Side-chain changes in a minibinder against an AlwI family restriction endonuclease

The target is an AlwI family type II restriction endonuclease from a Gammaproteobacteria bacterium, possibly just one domain of it.

Target sequence: MKPWSITTTIRNPYRLRDLLAVLKTMEGRVWNKFTQIELQVKLIQNRLYGYRNRQFYNGLSPSHVELIENDTEPLTLEEARNIFHAKNYEDHPMRGRQSVNPLKKFGFAIAERDRKIEVTELGTCFLREPVDLQDIFLRVFLKWQIPNPENNVTSARKFTTLNHLLGHFILLTA

Starting binder sequence: SMIEIIFTLLMIVMDSDGDFEKAVKRLLKFLKKAKKKIPDPKERRLIEDFIKQLEELLEEMNQ

Backbone model:
Amino acid sequence: MKPWSITTTIRNPYRLRDLLAVLKTMEGRVWNKFTQIELQVKLIQNRLYGYRNRQFYNGLSPSHVELIENDTEPLTLEEARNIFHAKNYEDHPMRGRQSVNPLKKFGFAIAERDRKIEVTELGTCFLREPVDLQDIFLRVFLKWQIPNPENNVTSARKFTTLNHLLGHFILLTA
Amino acid sequence: SMIEIIFTLLMIVMDSDGDFEKAVKRLLKFLKKAKKKIPDPKERRLIEDFIKQLEELLEEMNQ
Repeated sequence: MKPWSITTTIRNPYRLRDLLAVLKTMEGRVWNKFTQIELQVKLIQNRLYGYRNRQFYNGLSPSHVELIENDTEPLTLEEARNIFHAKNYEDHPMRGRQSVNPLKKFGFAIAERDRKIEVTELGTCFLREPVDLQDIFLRVFLKWQIPNPENNVTSARKFTTLNHLLGHFILLTA
Repeated sequence: SMIEIIFTLLMIVMDSDGDFEKAVKRLLKFLKKAKKKIPDPKERRLIEDFIKQLEELLEEMNQ
């Protein structure tokens, strides 16, 4: 299962902060198949991926599952690496690309093919303690509406009404 | 919490790939379920008002 699946259930933004914190440790490295794998290995090490996930446990040995489940002991990077490569994936780097995708969509990170990994200014604010999540998510919303070269924002007038309603809701919860 | 709701709303919109009707329908489905899990009546009212606004918007689209 992807780290971020779109469902009708309430999601936890602090898990996304933890994910960004791990990516931050790789800032400045080039985004390629090696760093994509390394990101996912680090997520397993930090129990941010695969932990208490029955689908992830499929195909793992009982000893690997025990290493993950025994959360009183830290996982070493090598243990996490061995667990990740024990998974019978066709495309191990793709797991890292999927994990980083929400960070890119929210505007917290830049991770583009053969370019340096970068945490954005907004991403830095998202990691700050204490964090003002209302302000962060309002800023995420406002940036989402700005047209970009990838055309992720529609020009339809009916999206204007939706954006107004959503923005109003966000502000009312402040 | 309302913060978690806002976060999830943003995820839904971003995953709808600019498909307006898909986005509105998914937001409605989520909000109707999330409302049931919110104990504070003022917060539930905010969600109910938003649901009503989205339902009106969806109805307008189908005319």

All structures and binding outcomes described here are computed, and none has been measured.

Variant 1. The Ile3Phe variant's predicted affinity sinks far below that of the starting design. In the binder's first helix, Ile3 rests against the target's Leu133, Gln134 and Phe137. With phenylalanine there, no reliable bound structure emerges, which suggests that a rigid ring is a poor fit despite being hydrophobic.

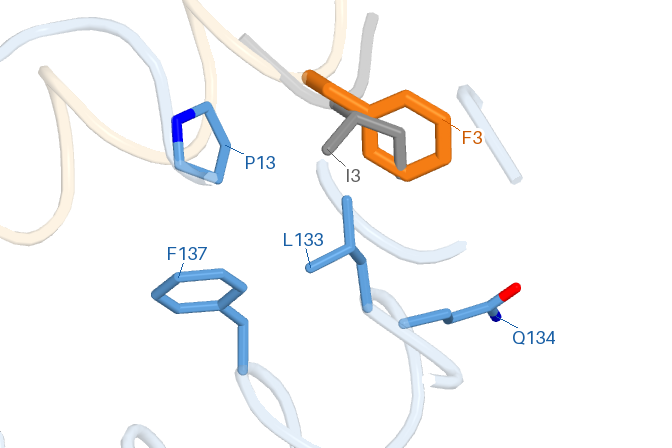
Ile3Phe beside the target's Leu133, Gln134 and Phe137, with the old side chain gray, the new one orange and target residues blue. Each close-up shows one of several predicted models, with close polar atoms joined by dashes; the text goes by what most predictions agree on, which may be fewer bonds.

Variant 2. For Met2Gln, predicted affinity is severely compromised. The binder's Met2 lies against the target's Phe169 and Thr173, and the variant cannot be placed on the target with confidence. Glutamine has a similar length, but its polar amide probably covers the aromatic ring less well than methionine's thioether.

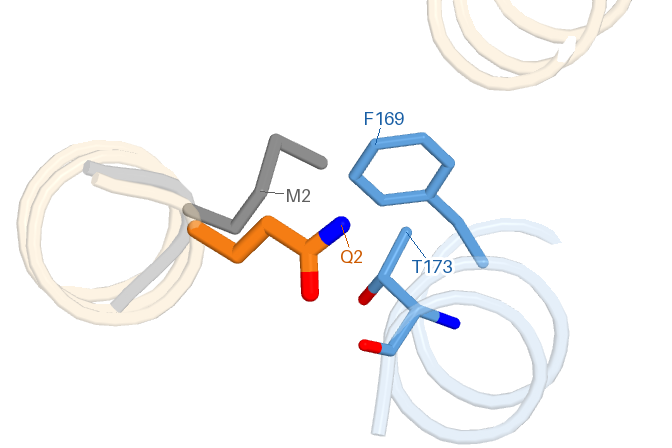
Met2Gln near the target's Phe169 and Thr173.

Variant 3. The modelled effect of Leu9Lys/Phe50Gln is greatly reduced target engagement. The binder's Leu9, in helix 1, and Phe50, in helix 3, both cover the target's Leu166 and Phe169, with Phe50 also reaching Leu165. The variant has no dependable bound position. Burying a charge and an amide on this greasy patch is probably costly, though either change could dominate.

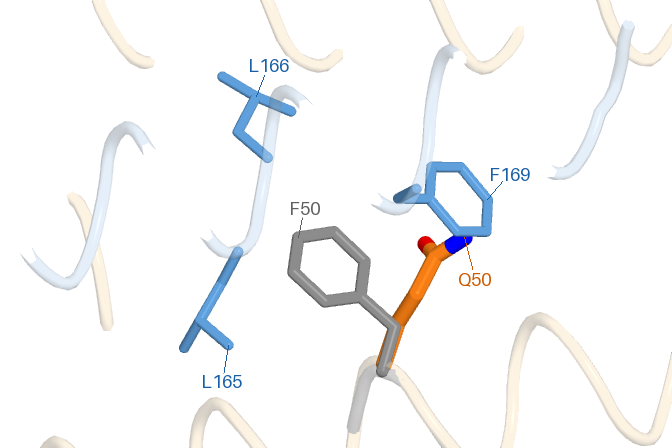
Phe50Gln, with the variant laid onto the earlier design's pose, beside the target's Leu165, Leu166 and Phe169.

Variant 4. After Glu4Arg/Ile6Leu, the binder is predicted to hold the target more loosely than the starting design does. Arginine at position 4 trades contacts with the target's Ile10 and Pro13 for one with Asn12. Leucine at position 6 keeps the target's Ile170 and gains Phe169, but leaves Phe137 and Thr173. Both changes give up nonpolar packing, so neither can be singled out.

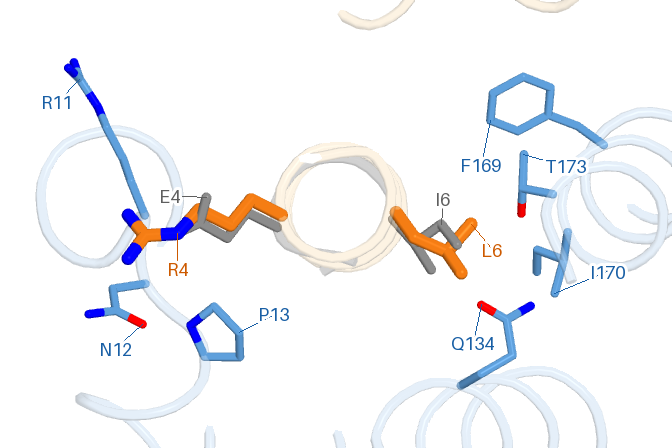
Glu4Arg/Ile6Leu, with the target's Asn12, Pro13, Phe169, Ile170 and Thr173.

Variant 5. If Ile47Phe is made, binding is likely to be poorer. Both side chains touch the target's Phe169 from helix 3. Elsewhere, the binder's Asp17 gains a salt bridge to the target's Lys105, while the binder's Met2 loses Phe169. The larger ring may disturb the packing around Phe169 more than the salt bridge can repay.

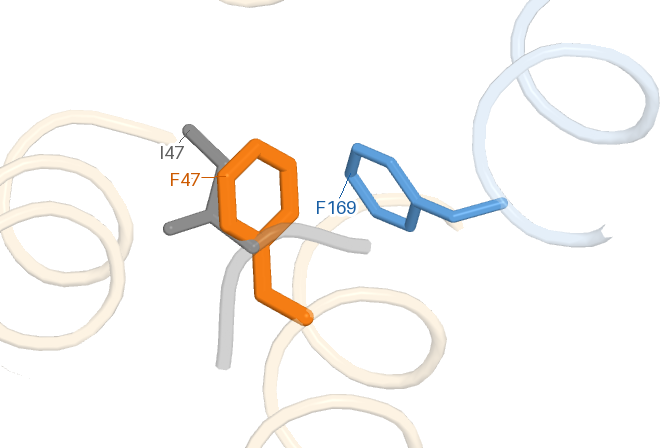
Ile47Phe next to the target's Phe169.

Variant 6. In this binder, Ile3Arg/Leu46Met sharply reduces predicted binding. Arginine at position 3 keeps only the target's Leu133, losing Gln134 and Phe137. Methionine at position 46, in helix 3, retains the target's Leu172 and adds Thr173. The lost packing makes the arginine the likelier cause, although it is not tested alone.

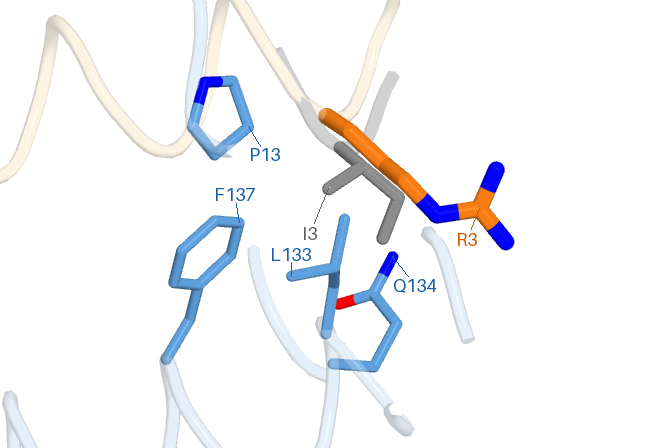
Ile3Arg near the target's Leu133, Gln134 and Phe137.

Variant 7. The Ile6Val variant's predicted affinity rises above that of the starting design. Valine touches the same target residues as isoleucine, namely Phe137, Ile170 and Thr173, so the contacts do not explain the gain. Perhaps losing a methyl group eases a tight fit while keeping the branching next to the backbone, which leucine lacks. Ile6Val is carried forward, making this the best design so far.

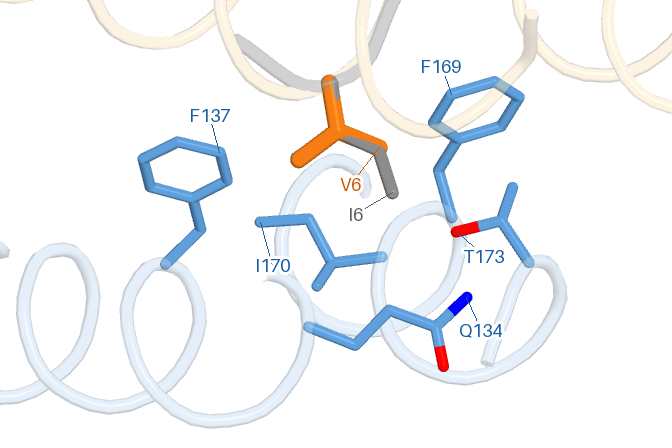
Ile6Val among the target's Phe137, Ile170 and Thr173.

Variant 8. For Thr8Arg, predicted affinity is essentially unaltered. In helix 1, the binder's Thr8 only grazes the target's Arg11. Arginine packs against that residue but brings two positive charges close together, and the effects may cancel. Threonine stays.

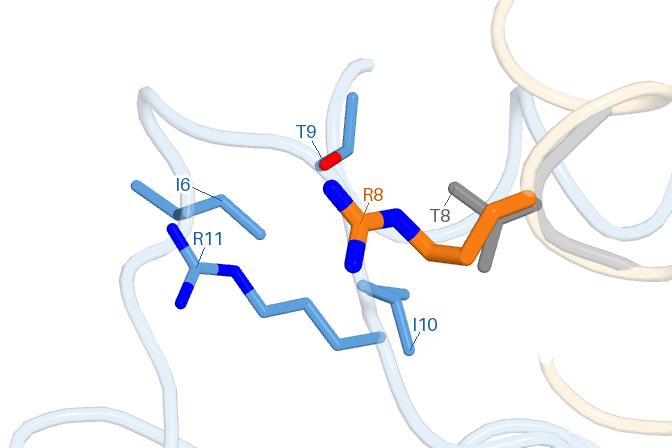
Thr8Arg beside the target's Arg11.

Variant 9. With Leu10Ile/Phe50Val, modelled engagement falls far below that of the best design so far. The binder's Leu10 sits in helix 1 against the target's Phe106, Phe137 and Phe141, while its Phe50 covers the target's Leu165, Leu166 and Phe169. No trustworthy complex is obtained. Both replacements are nonpolar, so shape or size probably matters: isoleucine branches earlier than leucine, and valine is much smaller than phenylalanine.

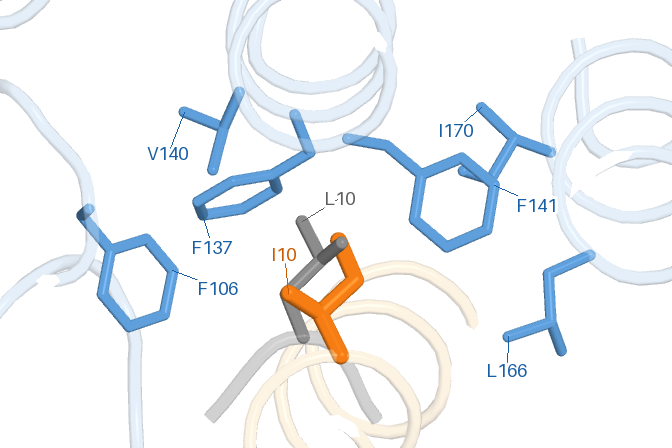
Leu10Ile near the target's Phe106, Phe137 and Phe141.

Variant 10. After Ile3Gln/Met14Tyr, the binder is expected to hold on far more loosely than the best design so far. Glutamine at position 3 loses the target's Phe137, as arginine did. Tyrosine at position 14, further along helix 1, still touches the target's Lys105 and Trp144, but loses Phe106 and a backbone hydrogen bond to Lys105. The binder's Val13 also comes off Trp144. With both sites disturbed, the cost cannot be divided between them.

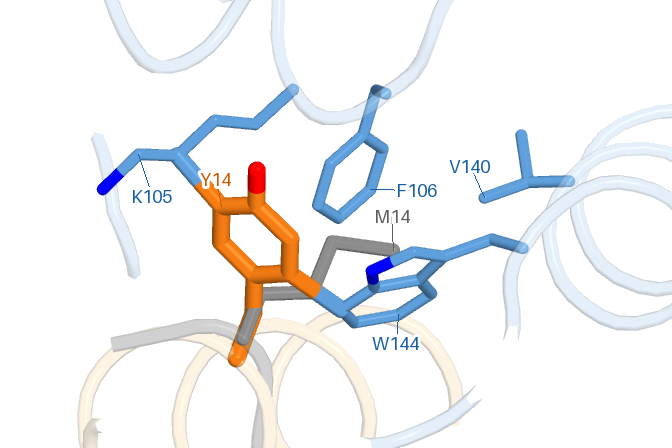
Met14Tyr beside the target's Lys105, Phe106 and Trp144.

Variant 11. If Phe7Trp is made, binding is likely to be much poorer. From helix 1, the binder's Phe7 contacts the target's Arg11, Asn12, Pro13, Leu16, Phe106 and Phe137. Tryptophan leaves Arg11 and Asn12 and reaches Phe108, Phe126 and Ile136. The binder's Leu27 gains the target's Leu162, but Ile5 loses the target's Phe169, Val6 its Thr173, and Met14 the hydrogen bond to its Lys105. The bulkier ring seems to make its new contacts by unseating the rest of the helix.

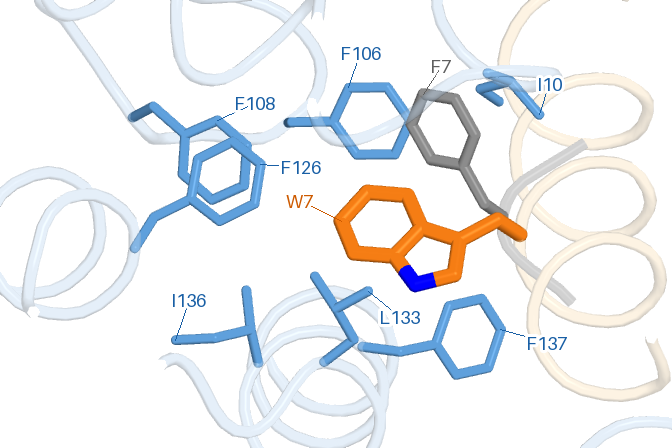
Phe7Trp among the target's Phe106, Phe108, Phe126, Ile136 and Phe137.

Variant 12. Phe50Tyr greatly reduces predicted binding. Tyrosine keeps the contacts with the target's Leu165, Leu166 and Phe169, although the binder's Val6 loses the target's Thr173. So small a shift hardly accounts for the drop. A plausible reason is that the added hydroxyl is poorly accommodated in these nonpolar surroundings.

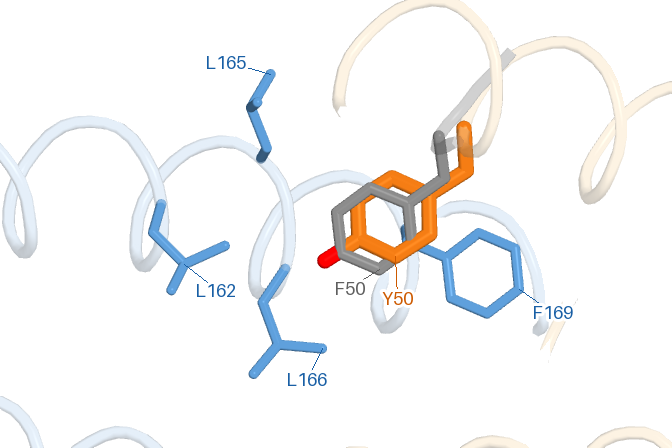
Phe50Tyr against the target's Leu165, Leu166 and Phe169.

Variant 13. The Leu27Ile/Phe50Tyr variant's affinity probably lies far below that of the best design so far. Position 27, in helix 2, just brushes the target's Leu162 with either side chain. The tyrosine now misses the target's Leu166, while the binder's Met11 picks up the target's Trp4. Phe50Tyr alone is enough for a large predicted loss, and Leu27Ile does not rescue it.

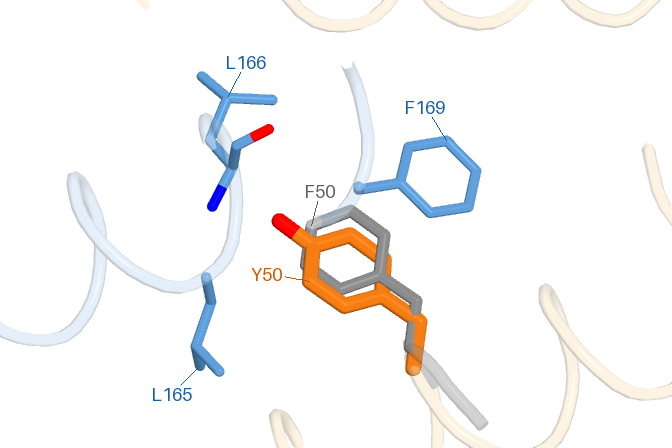
Phe50Tyr in the Leu27Ile/Phe50Tyr variant, with the target's Leu165, Leu166 and Phe169.

Variant 14. For Leu10Phe/Val13Ala, predicted affinity is heavily compromised, and the binder's placement becomes uncertain. Phenylalanine may crowd the space that Leu10 fills among the target's Phe106, Phe137 and Phe141. Alanine may be too short to replace Val13 against the target's Trp144. Either or both could be responsible.

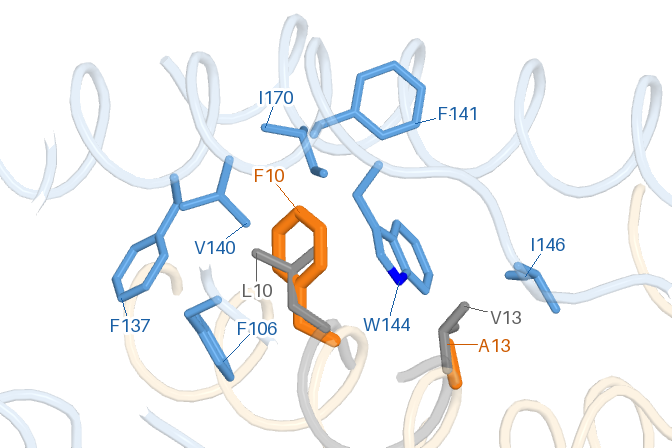
Leu10Phe/Val13Ala, with the target's Phe106, Phe137, Phe141 and Trp144.

Variant 15. Under Phe30Trp, modelled engagement is reduced relative to the best design so far. In this comparison, neither side chain touches the target consistently from its place in helix 2, so the contacts leave the decline unexplained.

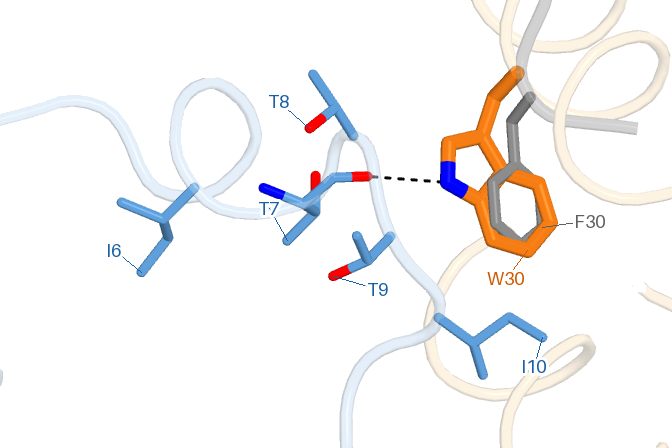
Phe30Trp and the target's stretch from Ile6 to Ile10.

Variant 16. After Glu4Phe/Phe20Leu, the binder is predicted to grip the target more tightly than the best design so far. In that design, Glu4 only skims the target's Arg11, Asn12 and Pro13, whereas phenylalanine settles against Ile10, Asn12, Pro13 and Tyr14. Leucine at position 20, in helix 2, preserves the contacts with the target's Lys158, Phe159 and Leu162. The new aromatic packing is an appealing explanation, but neither change is isolated. Both are carried forward alongside Ile6Val.

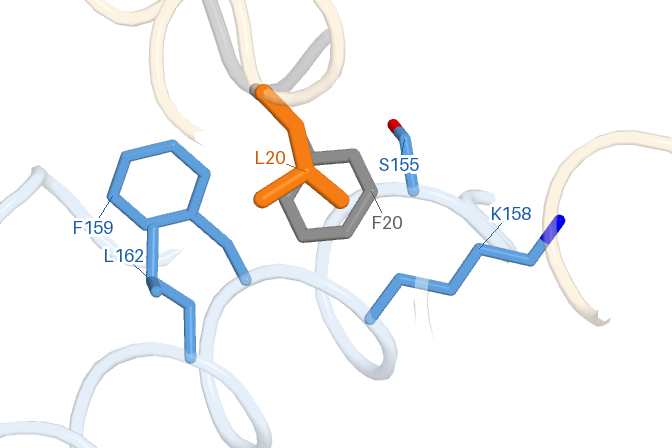
Phe20Leu beside the target's Lys158, Phe159 and Leu162.

Variant 17. If Phe4Met/Leu10Asn is made, binding is likely to be far poorer than for the best design so far. Methionine at position 4 keeps the target's Asn12 and Pro13 but gives up Ile10 and Tyr14. The small, polar asparagine at position 10 scarcely reaches the target's Phe106, Phe137 and Phe141. The binder's Ile3 and Val6 both lose the target's Phe137, and Val6 also loses its Thr173. New contacts from the binder's Met11, Val13 and Asp15, to the target's Thr7, Phe159 and Ser5 respectively, apparently cannot offset the thinner packing.

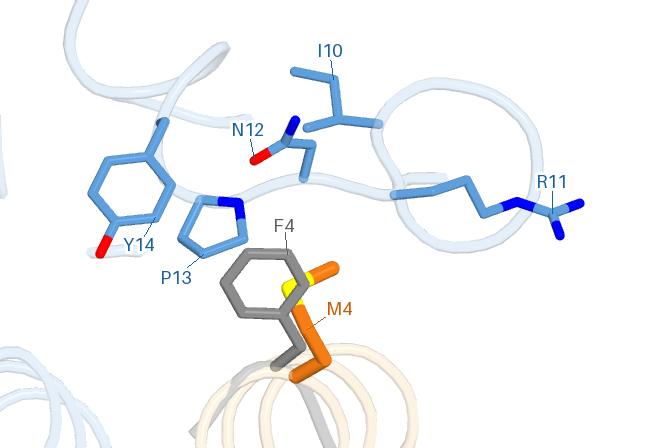
Phe4Met near the target's Ile10, Asn12, Pro13 and Tyr14.

The best design overall is variant 16, which differs from the start by Glu4Phe/Ile6Val/Phe20Leu. Its interface is modelled with confidence, and it is predicted to bind far better than the starting design.

Final binder sequence: SMIFIVFTLLMIVMDSDGDLEKAVKRLLKFLKKAKKKIPDPKERRLIEDFIKQLEELLEEMNQ

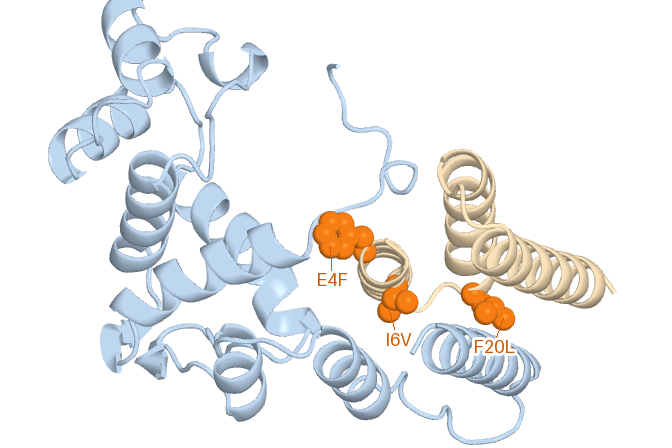
The final complex, with the target pale blue, the binder pale orange and side chains that differ from the start as orange spheres.

For this target, the predictions favor closely fitted nonpolar side chains, led by helix 1. The binder's Ile3, Val6, Phe7 and Leu10 gather around the target's Phe137, and Met14 covers the target's Lys105, Phe106 and Trp144. A second binder group, Met2, Leu9, Ile47 and Phe50, surrounds the target's Phe169. Position 6 does best with a small branched side chain, and an aromatic ring at position 4 is favored when paired with leucine at position 20. Position 8 tolerates threonine or arginine.

The predictions argue against larger rings at binder positions 3, 7, 30 and 47, and against polar groups at positions 2 and 50, where even one added hydroxyl is costly. Leu9, Leu10 and Met14 are safest left alone, although their replacements appear only alongside other changes. An extra contact or salt bridge offers little predicted benefit when it comes with the loss of existing hydrophobic packing.